User: The target is the GreA/GreB family elongation factor from Geminicoccus.

Target sequence: MSRAFVKETDDDTADALPDRPVSTERNLVTPSGYRQIEERLAYWRAQDMNAPADDLTAKARIARELRYWTARWSSAELIEPPAEPEQVVFGTTVTLRHPDDRMQVISLVGEDESAPEDGRIAWTAPLARALIGLEEGEVVRFHDEDLEIVTIEPVAESVG

Starting minibinder sequence: QNEPIVTEEELEEIWEELMKAIEAYENADLELYSDFEFEQMPSRIIELIIIYLILFFRYLKQQ

Folding the sequences together gives this model.
């Protein structure tokens, strides 16, 4: 197949990829999350400057990412973690005790900051929504388990 | 060469991102993901598969 055929394939693939949807939830971000959005936007802008004009697949991918990160940057609502939180809110880290005494540590952060494998969940996740507004010592019933809120702390800054 | 060349490193990066996305979806505890996040996982996986295949066939042509 010729180079023209490859370019035609690239165009078809670009047309097949859906736009990256943008969340309709409020875009609350921690200071670290705001910096991450800025870093992602800067990264994709640099890719755009360096992309070959005839690599239509790369250009389509870059444009898709720029659209997403520009929207996230423009909608970002920076929330400083409260220094001495009295209840579970955005920007807090919560230690939960499970019925079997297993301890779970989770931080309530923005949707783009979510990494549940590292203990960070979006403030809009079901578990986060169940915890928001509760205080240390309270017990919440969640999926047939009683979870005790042991400590509430401000989320730690993850990047310097 | 003057044109960007697809490297093994580039393919490996996309593959690793794809595997990470699949693992996240397979292991997703729905209580730890917003509805929006979870709804996007299949779409992201499909996107990565398509990108990988395009780059993989480009790489083969360079050989």
């Amino acid at each position: 197949m010729s180079r023209a055929f490859v370019k035609e394939t690239d165009d078809d693939t670009a047309d097949a990829l859906p736009d990256r949807p943008v969340s309709t939830e409020r875009n609350l971000v921690t200071p670290s999350g705001y910096r991450q959005i800025e870093e992602r936007l800067a990264y994709w802008r640099a890719q755009d400057m360096n992309a070959p004009a005839d690599d239509l697949t790369a250009k389509a991918r870059i444009a898709r990412e720029l659209r997403y990160w520009t929207a996230r940057w423009s909608s970002a609502e920076l929330i400083e973690p409260p220094a001495e939180p009295e209840q579970v809110v955005f920007g807090t880290t919560v230690t939960l005790r499970h019925p079997d005494d297993r301890m779970q540590v989770i931080s309530l952060v923005g949707e783009d900051e979510s990494a549940p494998e590292d203990g960070r969940i979006a403030w809009t996740a079901p578990l986060a929504r169940a915890l928001i507004g509760l205080e240390e010592g309270e017990v919440v019933r969640f999926h047939d388990e009683d979870l005790e809120i042991v400590t509430i702390e401000p989320v730690a800054e993850s990047v310097g | 060469q003057n044109e960007p060349i697809v490297t093994e490193e580039e393919l490996e990066e996309i593959w690793e991102e794809l595997m990470k996305a699949i693992e996240a979806y397979e292991n997703a505890d729905l209580e730890l993901y917003s509805d929006f996040e979870f709804e996007q996982m299949p779409s992201r996986i499909i996107e990565l598969i398509i990108i990988y295949l395009i780059l993989f066939f480009r790489y083969l042509k360079q050989q």

Every effect discussed here comes from computed structures and their predicted interfaces, and none has been confirmed by experiment. What does I14E do in the binder's first helix?

Reply: Predicted binding stays about the same. I14 only grazes the target's R61, while glutamate forms a salt bridge with it. The charges match, but an exposed ion pair may gain little over contact with water. The starting sequence remains the best design so far.

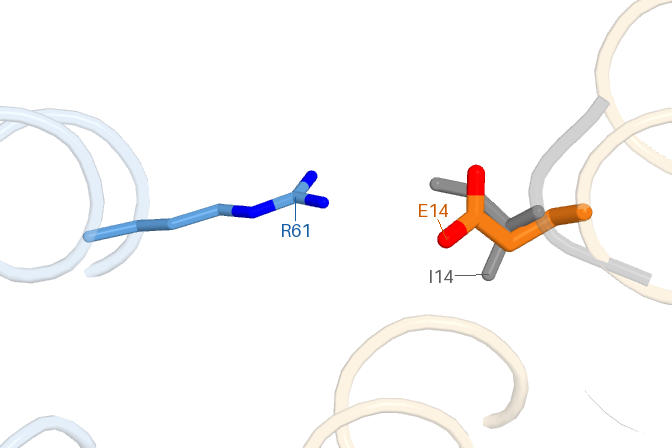
I14E beside the target's R61, with the old side chain in gray, the new one in orange and target residues in blue. These views use one predicted model apiece and draw its polar contacts as dashes; the description keeps to bonds found in a majority of the models.

User: What about Y33Q in the binder's loop, with E37D in its second helix?

Reply: This design is a far poorer predicted binder and is dropped. Y33 lies against the target's P116, and E37 hydrogen-bonds to the target's S114, but the variant has no reliable placement. Losing an aromatic ring against proline or shortening the acid's reach could each contribute.

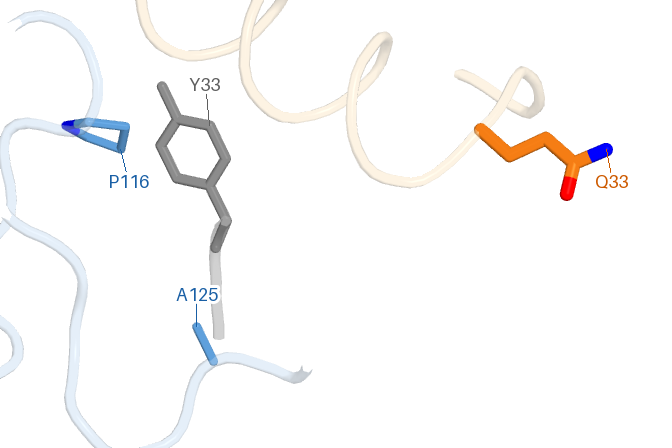
Y33Q overlaid on the earlier design's pose, with the target's P116 and A125.

User: How do E31D in the loop and F36N in the second helix fare?

Reply: Together they are predicted to strengthen binding greatly, giving a new best design so far. D31 keeps the backbone hydrogen bond to the target's L127, the contact with F142 and the hydrogen bond to H143, and now also packs against H143. F36 rests on the target's P21, V22 and S23, whereas N36 hydrogen-bonds to the backbone of S23.

The binder's Q40 gains hydrogen bonds to the target's R20 and P21 backbone, although the binder's R58 loses its salt bridge to the target's D55. Smaller side chains may seat the binder better, but neither mutation can be credited alone.

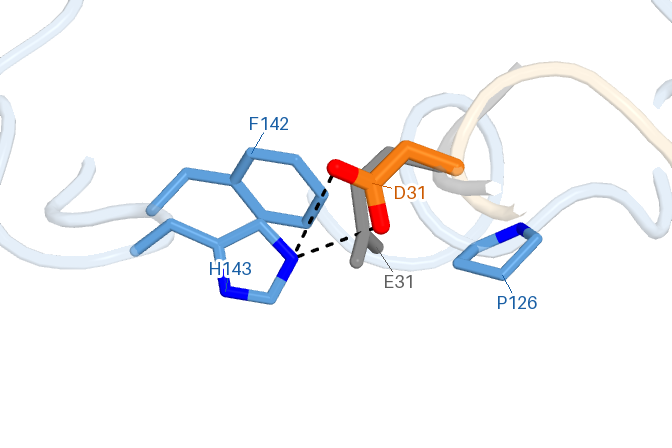
E31D with the target's P126, F142 and H143.

User: With those carried forward, what does S34F do in the loop?

Reply: It is predicted to weaken binding sharply, so serine stays. S34 hydrogen-bonds to the target's E111 and sits against T124. Phenylalanine touches the target's E111, S114, A122 and T124, but cannot make that bond. The binder shifts, and its N36 loses contact with the target's S23. The site seems to suit a small hydrogen-bond donor better than a bulky ring.

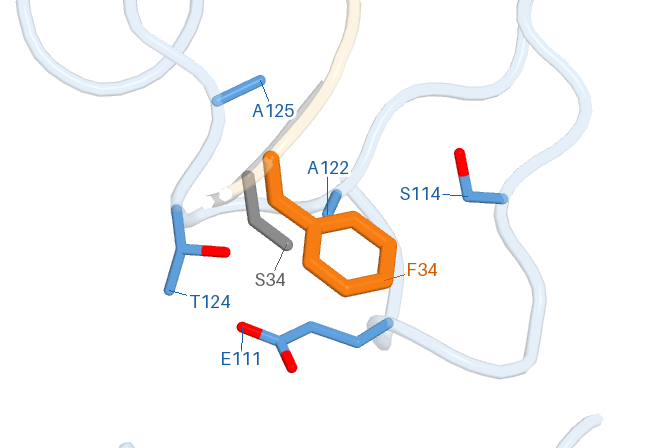
S34F among the target's E111, S114, A122, T124 and A125.

User: And L32F in the loop, with R44D in the second helix?

Reply: The result is a much poorer predicted binder, and both are discarded. L32 nestles among the target's nonpolar P116, I121 and L127, while R44 sits near the like-charged R61 of the target. Aspartate should relieve that repulsion, yet no dependable pose emerges. Phenylalanine may fit the leucine's site badly, though the pair leaves the cause open.

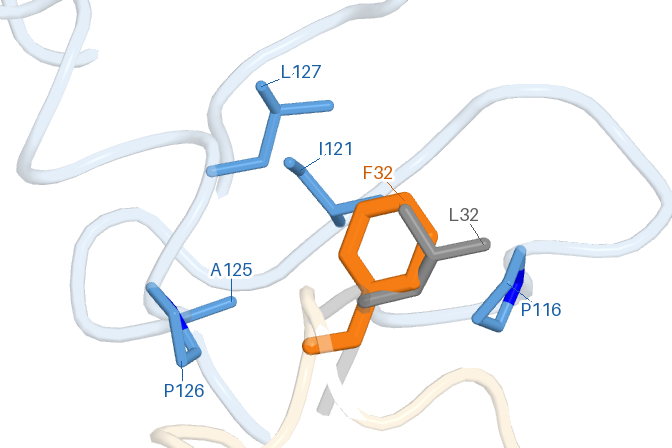
L32F overlaid on the earlier design's pose, with the target's P116, I121, A125, P126 and L127.

User: What happens with E47G in the second helix?

Reply: Predicted binding weakens, and the mutation is not kept. E47 forms salt bridges with the target's R61 and R64 and packs against R64, though it also lies near the negative E65. Glycine merely brushes the target's L17. The likely cost is the lost side-chain contact, perhaps compounded by glycine's tendency to loosen helices.

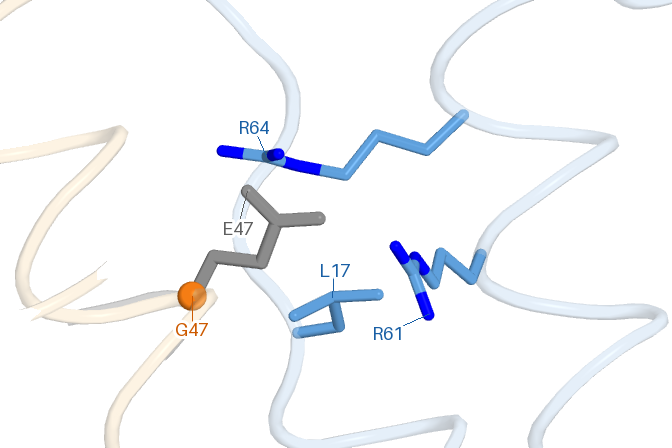
E47G with the target's L17, R61 and R64.

User: How about N36Q with E47L?

Reply: This pair makes a poorer predicted binder and is set aside. Q36 trades the hydrogen bond to the target's S23 backbone for bonds to T24, and the binder's Q40 loses its bonds to the target's R20 and P21. L47 packs against the target's L17 and R64 but gives up the salt bridges. Either change could be responsible.

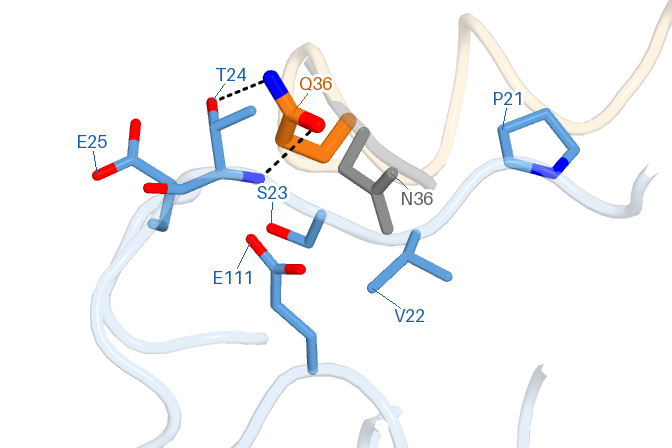
N36Q with the target's P21, V22, S23, T24, E25 and E111.

User: What does L55T do, farther along the second helix?

Reply: It leaves predicted binding essentially unchanged and is not adopted. The binder's L55 hardly reaches the target's T57, and threonine makes no consistent contact, so there seems to be little at stake here.

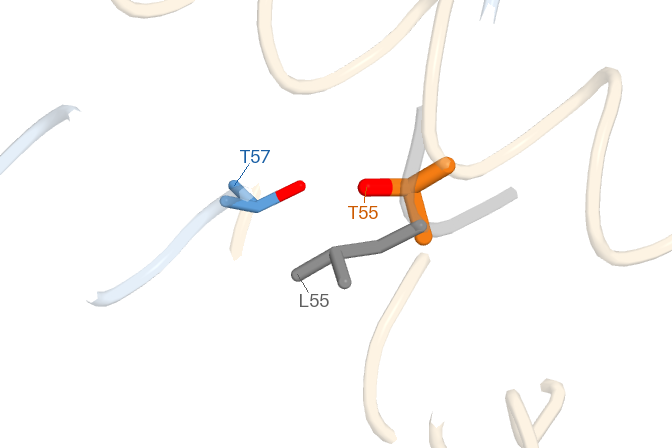
L55T near the target's T57.

User: What about D31L in the loop and I51N in the second helix?

Reply: They are predicted to weaken binding severely, so neither is kept. L31 retains the backbone bond to the target's L127 and the packing on F142 and H143, but its nonpolar side chain cannot hydrogen-bond to H143. I51 packs against the target's L17, T57 and R61, whereas the polar N51 only skims R61. The binder's S34 and N36 also lose hydrogen bonds. Both ends of the interface suffer, so the blame cannot be assigned to one mutation.

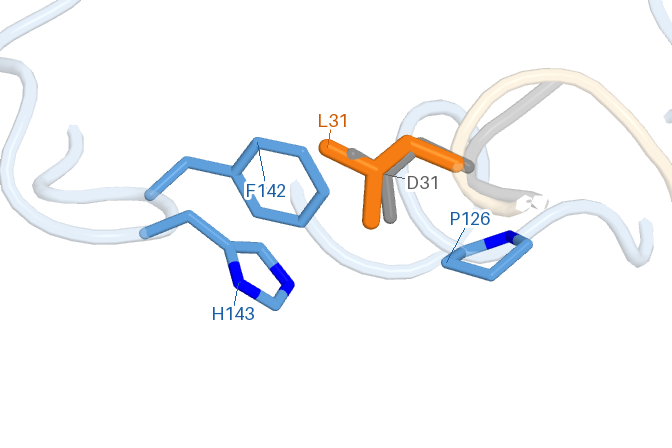
D31L with the target's P126, F142 and H143.

User: And P4R, in the loop near the binder's N-terminus?

Reply: This is a better predicted binder and becomes the best design so far. P4 simply rests against the target's D55. Arginine keeps that contact and adds a salt bridge, its long, positive side chain suiting the acidic loop. The binder's E17 also gains a salt bridge with the target's R61, which may share in the benefit.

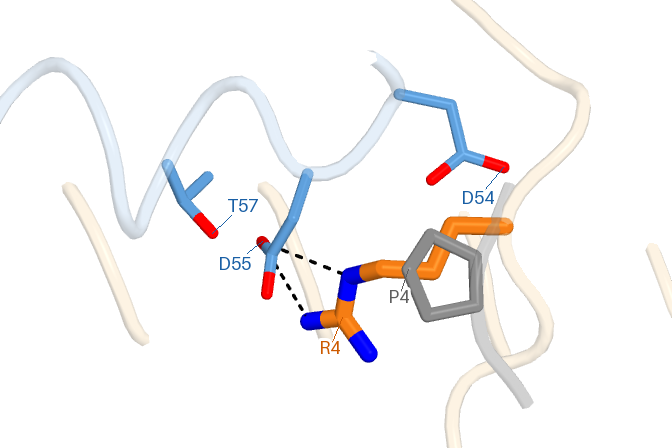
P4R with the target's D54, D55 and T57.

User: With R4 in place, how do S34W and E37N fare?

Reply: Predicted binding is far weaker, and both are rejected. The binder's S34 and E37 hydrogen-bond to the target's E111 and S114, respectively, but the variant cannot be placed with confidence. Tryptophan plausibly crowds the serine's site, in line with S34F, although the shorter N37 may also matter.

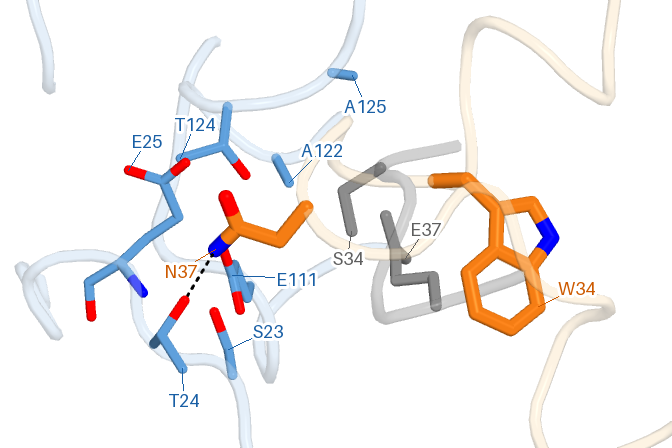
S34W and E37N with the target's S23, T24, E25, E111, A122, T124 and A125.

User: What about S34R with N36S?

Reply: This design is also a much poorer predicted binder and goes no further. The binder's S34 and N36 both hydrogen-bond to the target's E111, and N36 also bonds to the S23 backbone. With the mutations, the pose is too uncertain to read. Arginine complements E111 in charge but may be too large for position 34, though this pair cannot establish that alone.

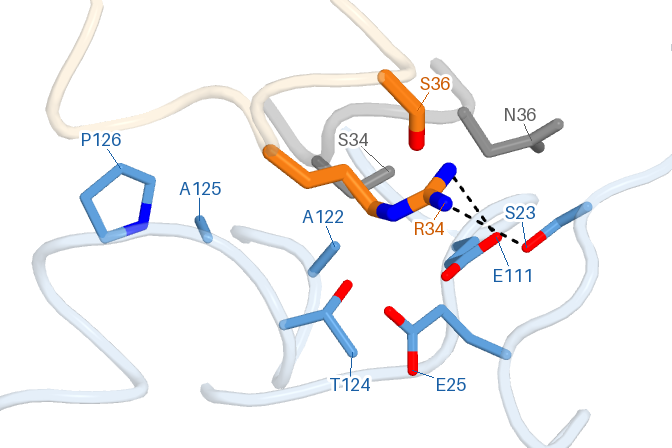
S34R and N36S with the target's S23, E25, E111, A122, T124, A125 and P126.

User: What do E37Q and E47M do in the second helix?

Reply: They are predicted to strengthen binding, and the design takes over as the best so far. Q37 keeps the hydrogen bond to the target's S114, packs against E111 and bonds to its backbone. A neutral amide plausibly sits more comfortably beside that acid.

M47 gives up the salt bridges to the target's R61 and R64 but packs against both, as well as L17 and P18, and brings no negative charge near E65. Flexible methionine can lie along the hydrocarbon stretches of arginines. How the gain divides between the mutations is unknown.

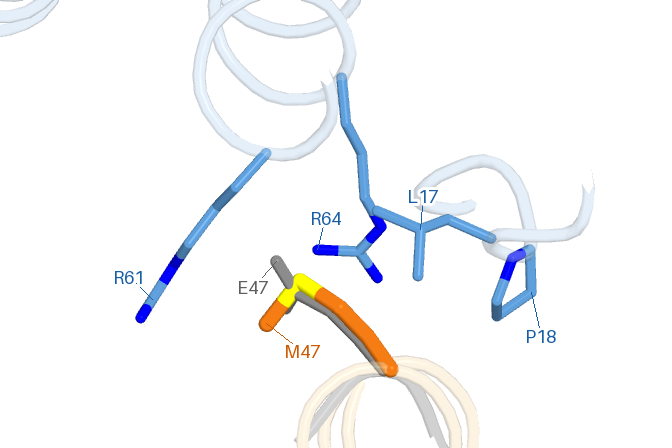
E47M with the target's L17, P18, R61 and R64.

User: On that design, what does N36S do by itself?

Reply: It makes little difference to predicted binding, and N36 stays. Serine still touches the target's S23 but loses the bond to its backbone and the contact with P21. Those interactions therefore look dispensable here, which points to S34R as the likelier problem in the earlier pair.

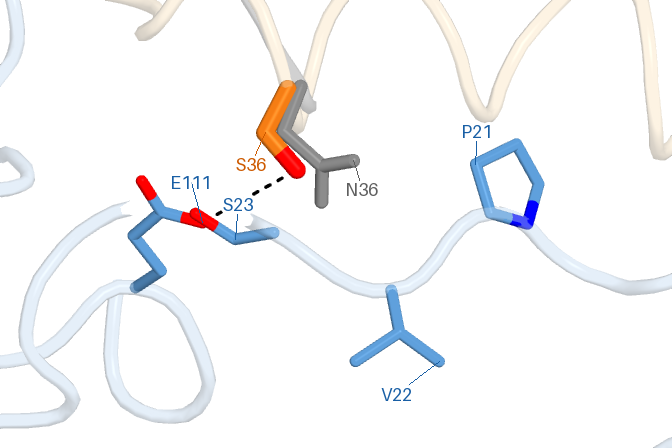
N36S with the target's P21, V22, S23 and E111.

User: And N36S together with Q37Y?

Reply: Predicted binding again holds about level, so the best design so far is unchanged. S36 only grazes the target's S23 and E111. Y37 has no lasting contact in place of glutamine's bonds to the target's E111 and S114, and the binder's S34 touches E111 without hydrogen-bonding to it. The contacts do not explain why these losses cost so little.

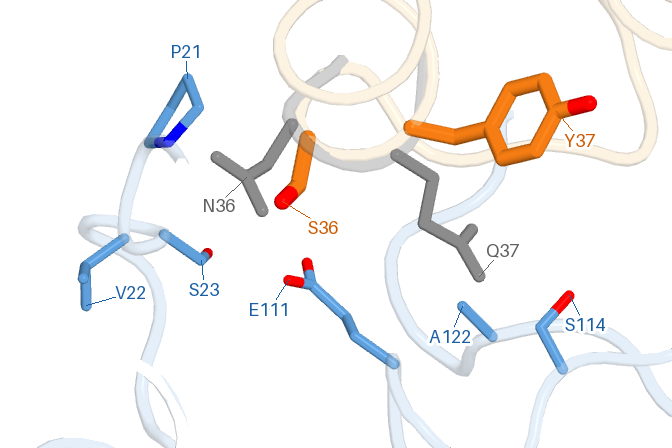
N36S and Q37Y with the target's P21, V22, S23, E111, S114 and A122.

User: How about R4L with N36F?

Reply: The pair is predicted to weaken binding greatly and is dropped. R4 lies against the target's D54 and forms a salt bridge with D55, which leucine cannot do. F36 restores the starting ring where N36 meets the target's P21 and S23. No trustworthy pose results, and either lost charge or added bulk could contribute.

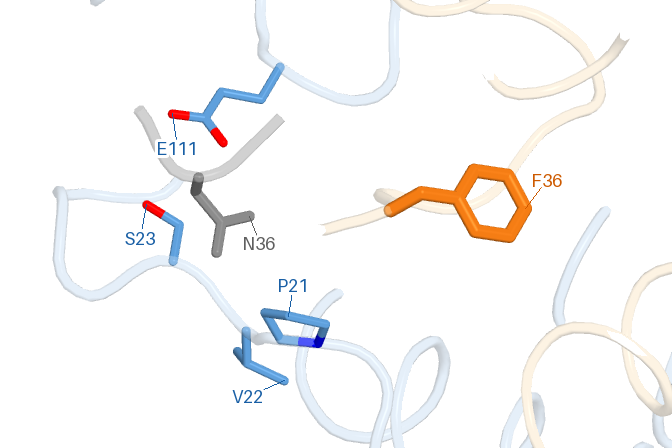
N36F overlaid on the earlier design's pose, with the target's P21, V22, S23 and E111.

User: What happens with M47A and L48G?

Reply: They give a poorer predicted binder and are not retained. Alanine still touches the target's P18 and R64 but loses methionine's reach to L17 and R61. L48 barely meets the target's R61, and glycine has no steady contact. The binder's E17 also loses its salt bridge to R61. Reduced packing and a less stable helix are both plausible causes.

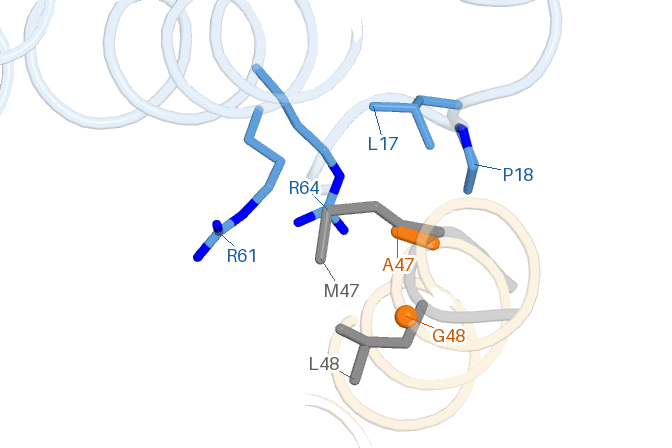
M47A and L48G with the target's L17, P18, R61 and R64.

User: And L48G with R58I, also in the second helix?

Reply: Predicted binding falls steeply, so both are discarded. L48 and R58 only brush the target's R61 and D10, respectively, and neither replacement makes a consistent contact. The binder's E17 again loses its salt bridge, and its N36 leaves the target's P21. These changes hardly account for so large a drop, so glycine may be disturbing the helix itself.

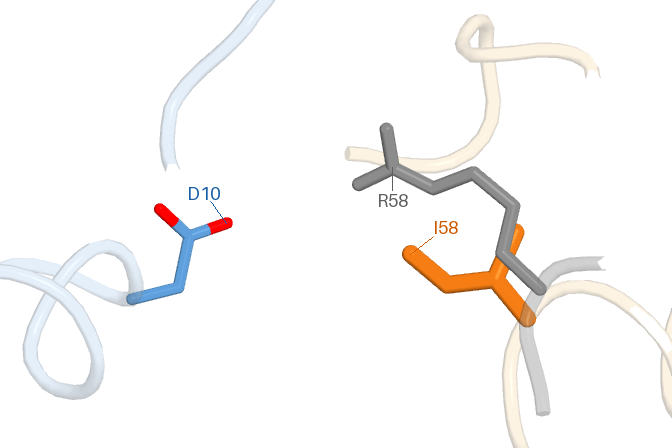
R58I near the target's D10.

User: What does R44K do?

Reply: Predicted binding is much the same, and R44 stays. Arginine sits near the target's positive R61, while lysine lightly touches R61 and R64. The swap preserves the charge, which may be why little changes.

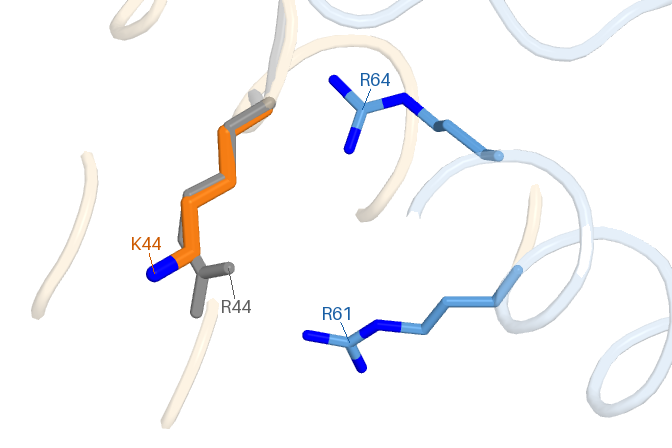
R44K with the target's R61 and R64.

User: Which design is best overall, and what does this target want?

Reply: The best carries P4R, E31D, F36N, E37Q and E47M. It is a far better predicted binder than the start, with a confidently modelled interface.

Final sequence: QNERIVTEEELEEIWEELMKAIEAYENADLDLYSDNQFEQMPSRIIMLIIIYLILFFRYLKQQ

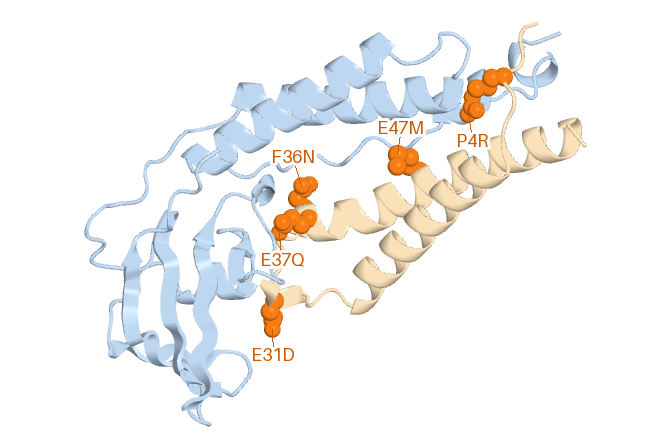
The final complex, with the target in pale blue, the binder in pale orange and side chains that differ from the start as orange spheres.

In the binder's loop, the predictions favor a short hydrogen-bonding residue such as D31 by the target's H143, leucine at 32 against P116, I121 and L127, and tyrosine at 33 against P116, though these were changed only in pairs. Position 34, beside the target's E111 and T124, appears to need a small side chain such as serine.

Along the second helix, they favor a small polar residue at 36, with asparagine and serine about equal. Glutamine suits 37, although its hydrogen bonds seem optional. The binder's Q40 and S43, never mutated, bond to the target's loop around D19 and R20. Methionine at 47 spans the target's L17, P18, R61 and R64, and the nonpolar I46, I50, I51 and I54 extend the packing from P18 to T57. A positive residue at binder position 4 complements the target's D55.

The predictions argue against bulk at 34, glycine in the second helix and, less certainly, shortened side chains at 37 or a polar residue at 51. Changes at the fringe, such as I14E, R44K and L55T, bring no predicted gain.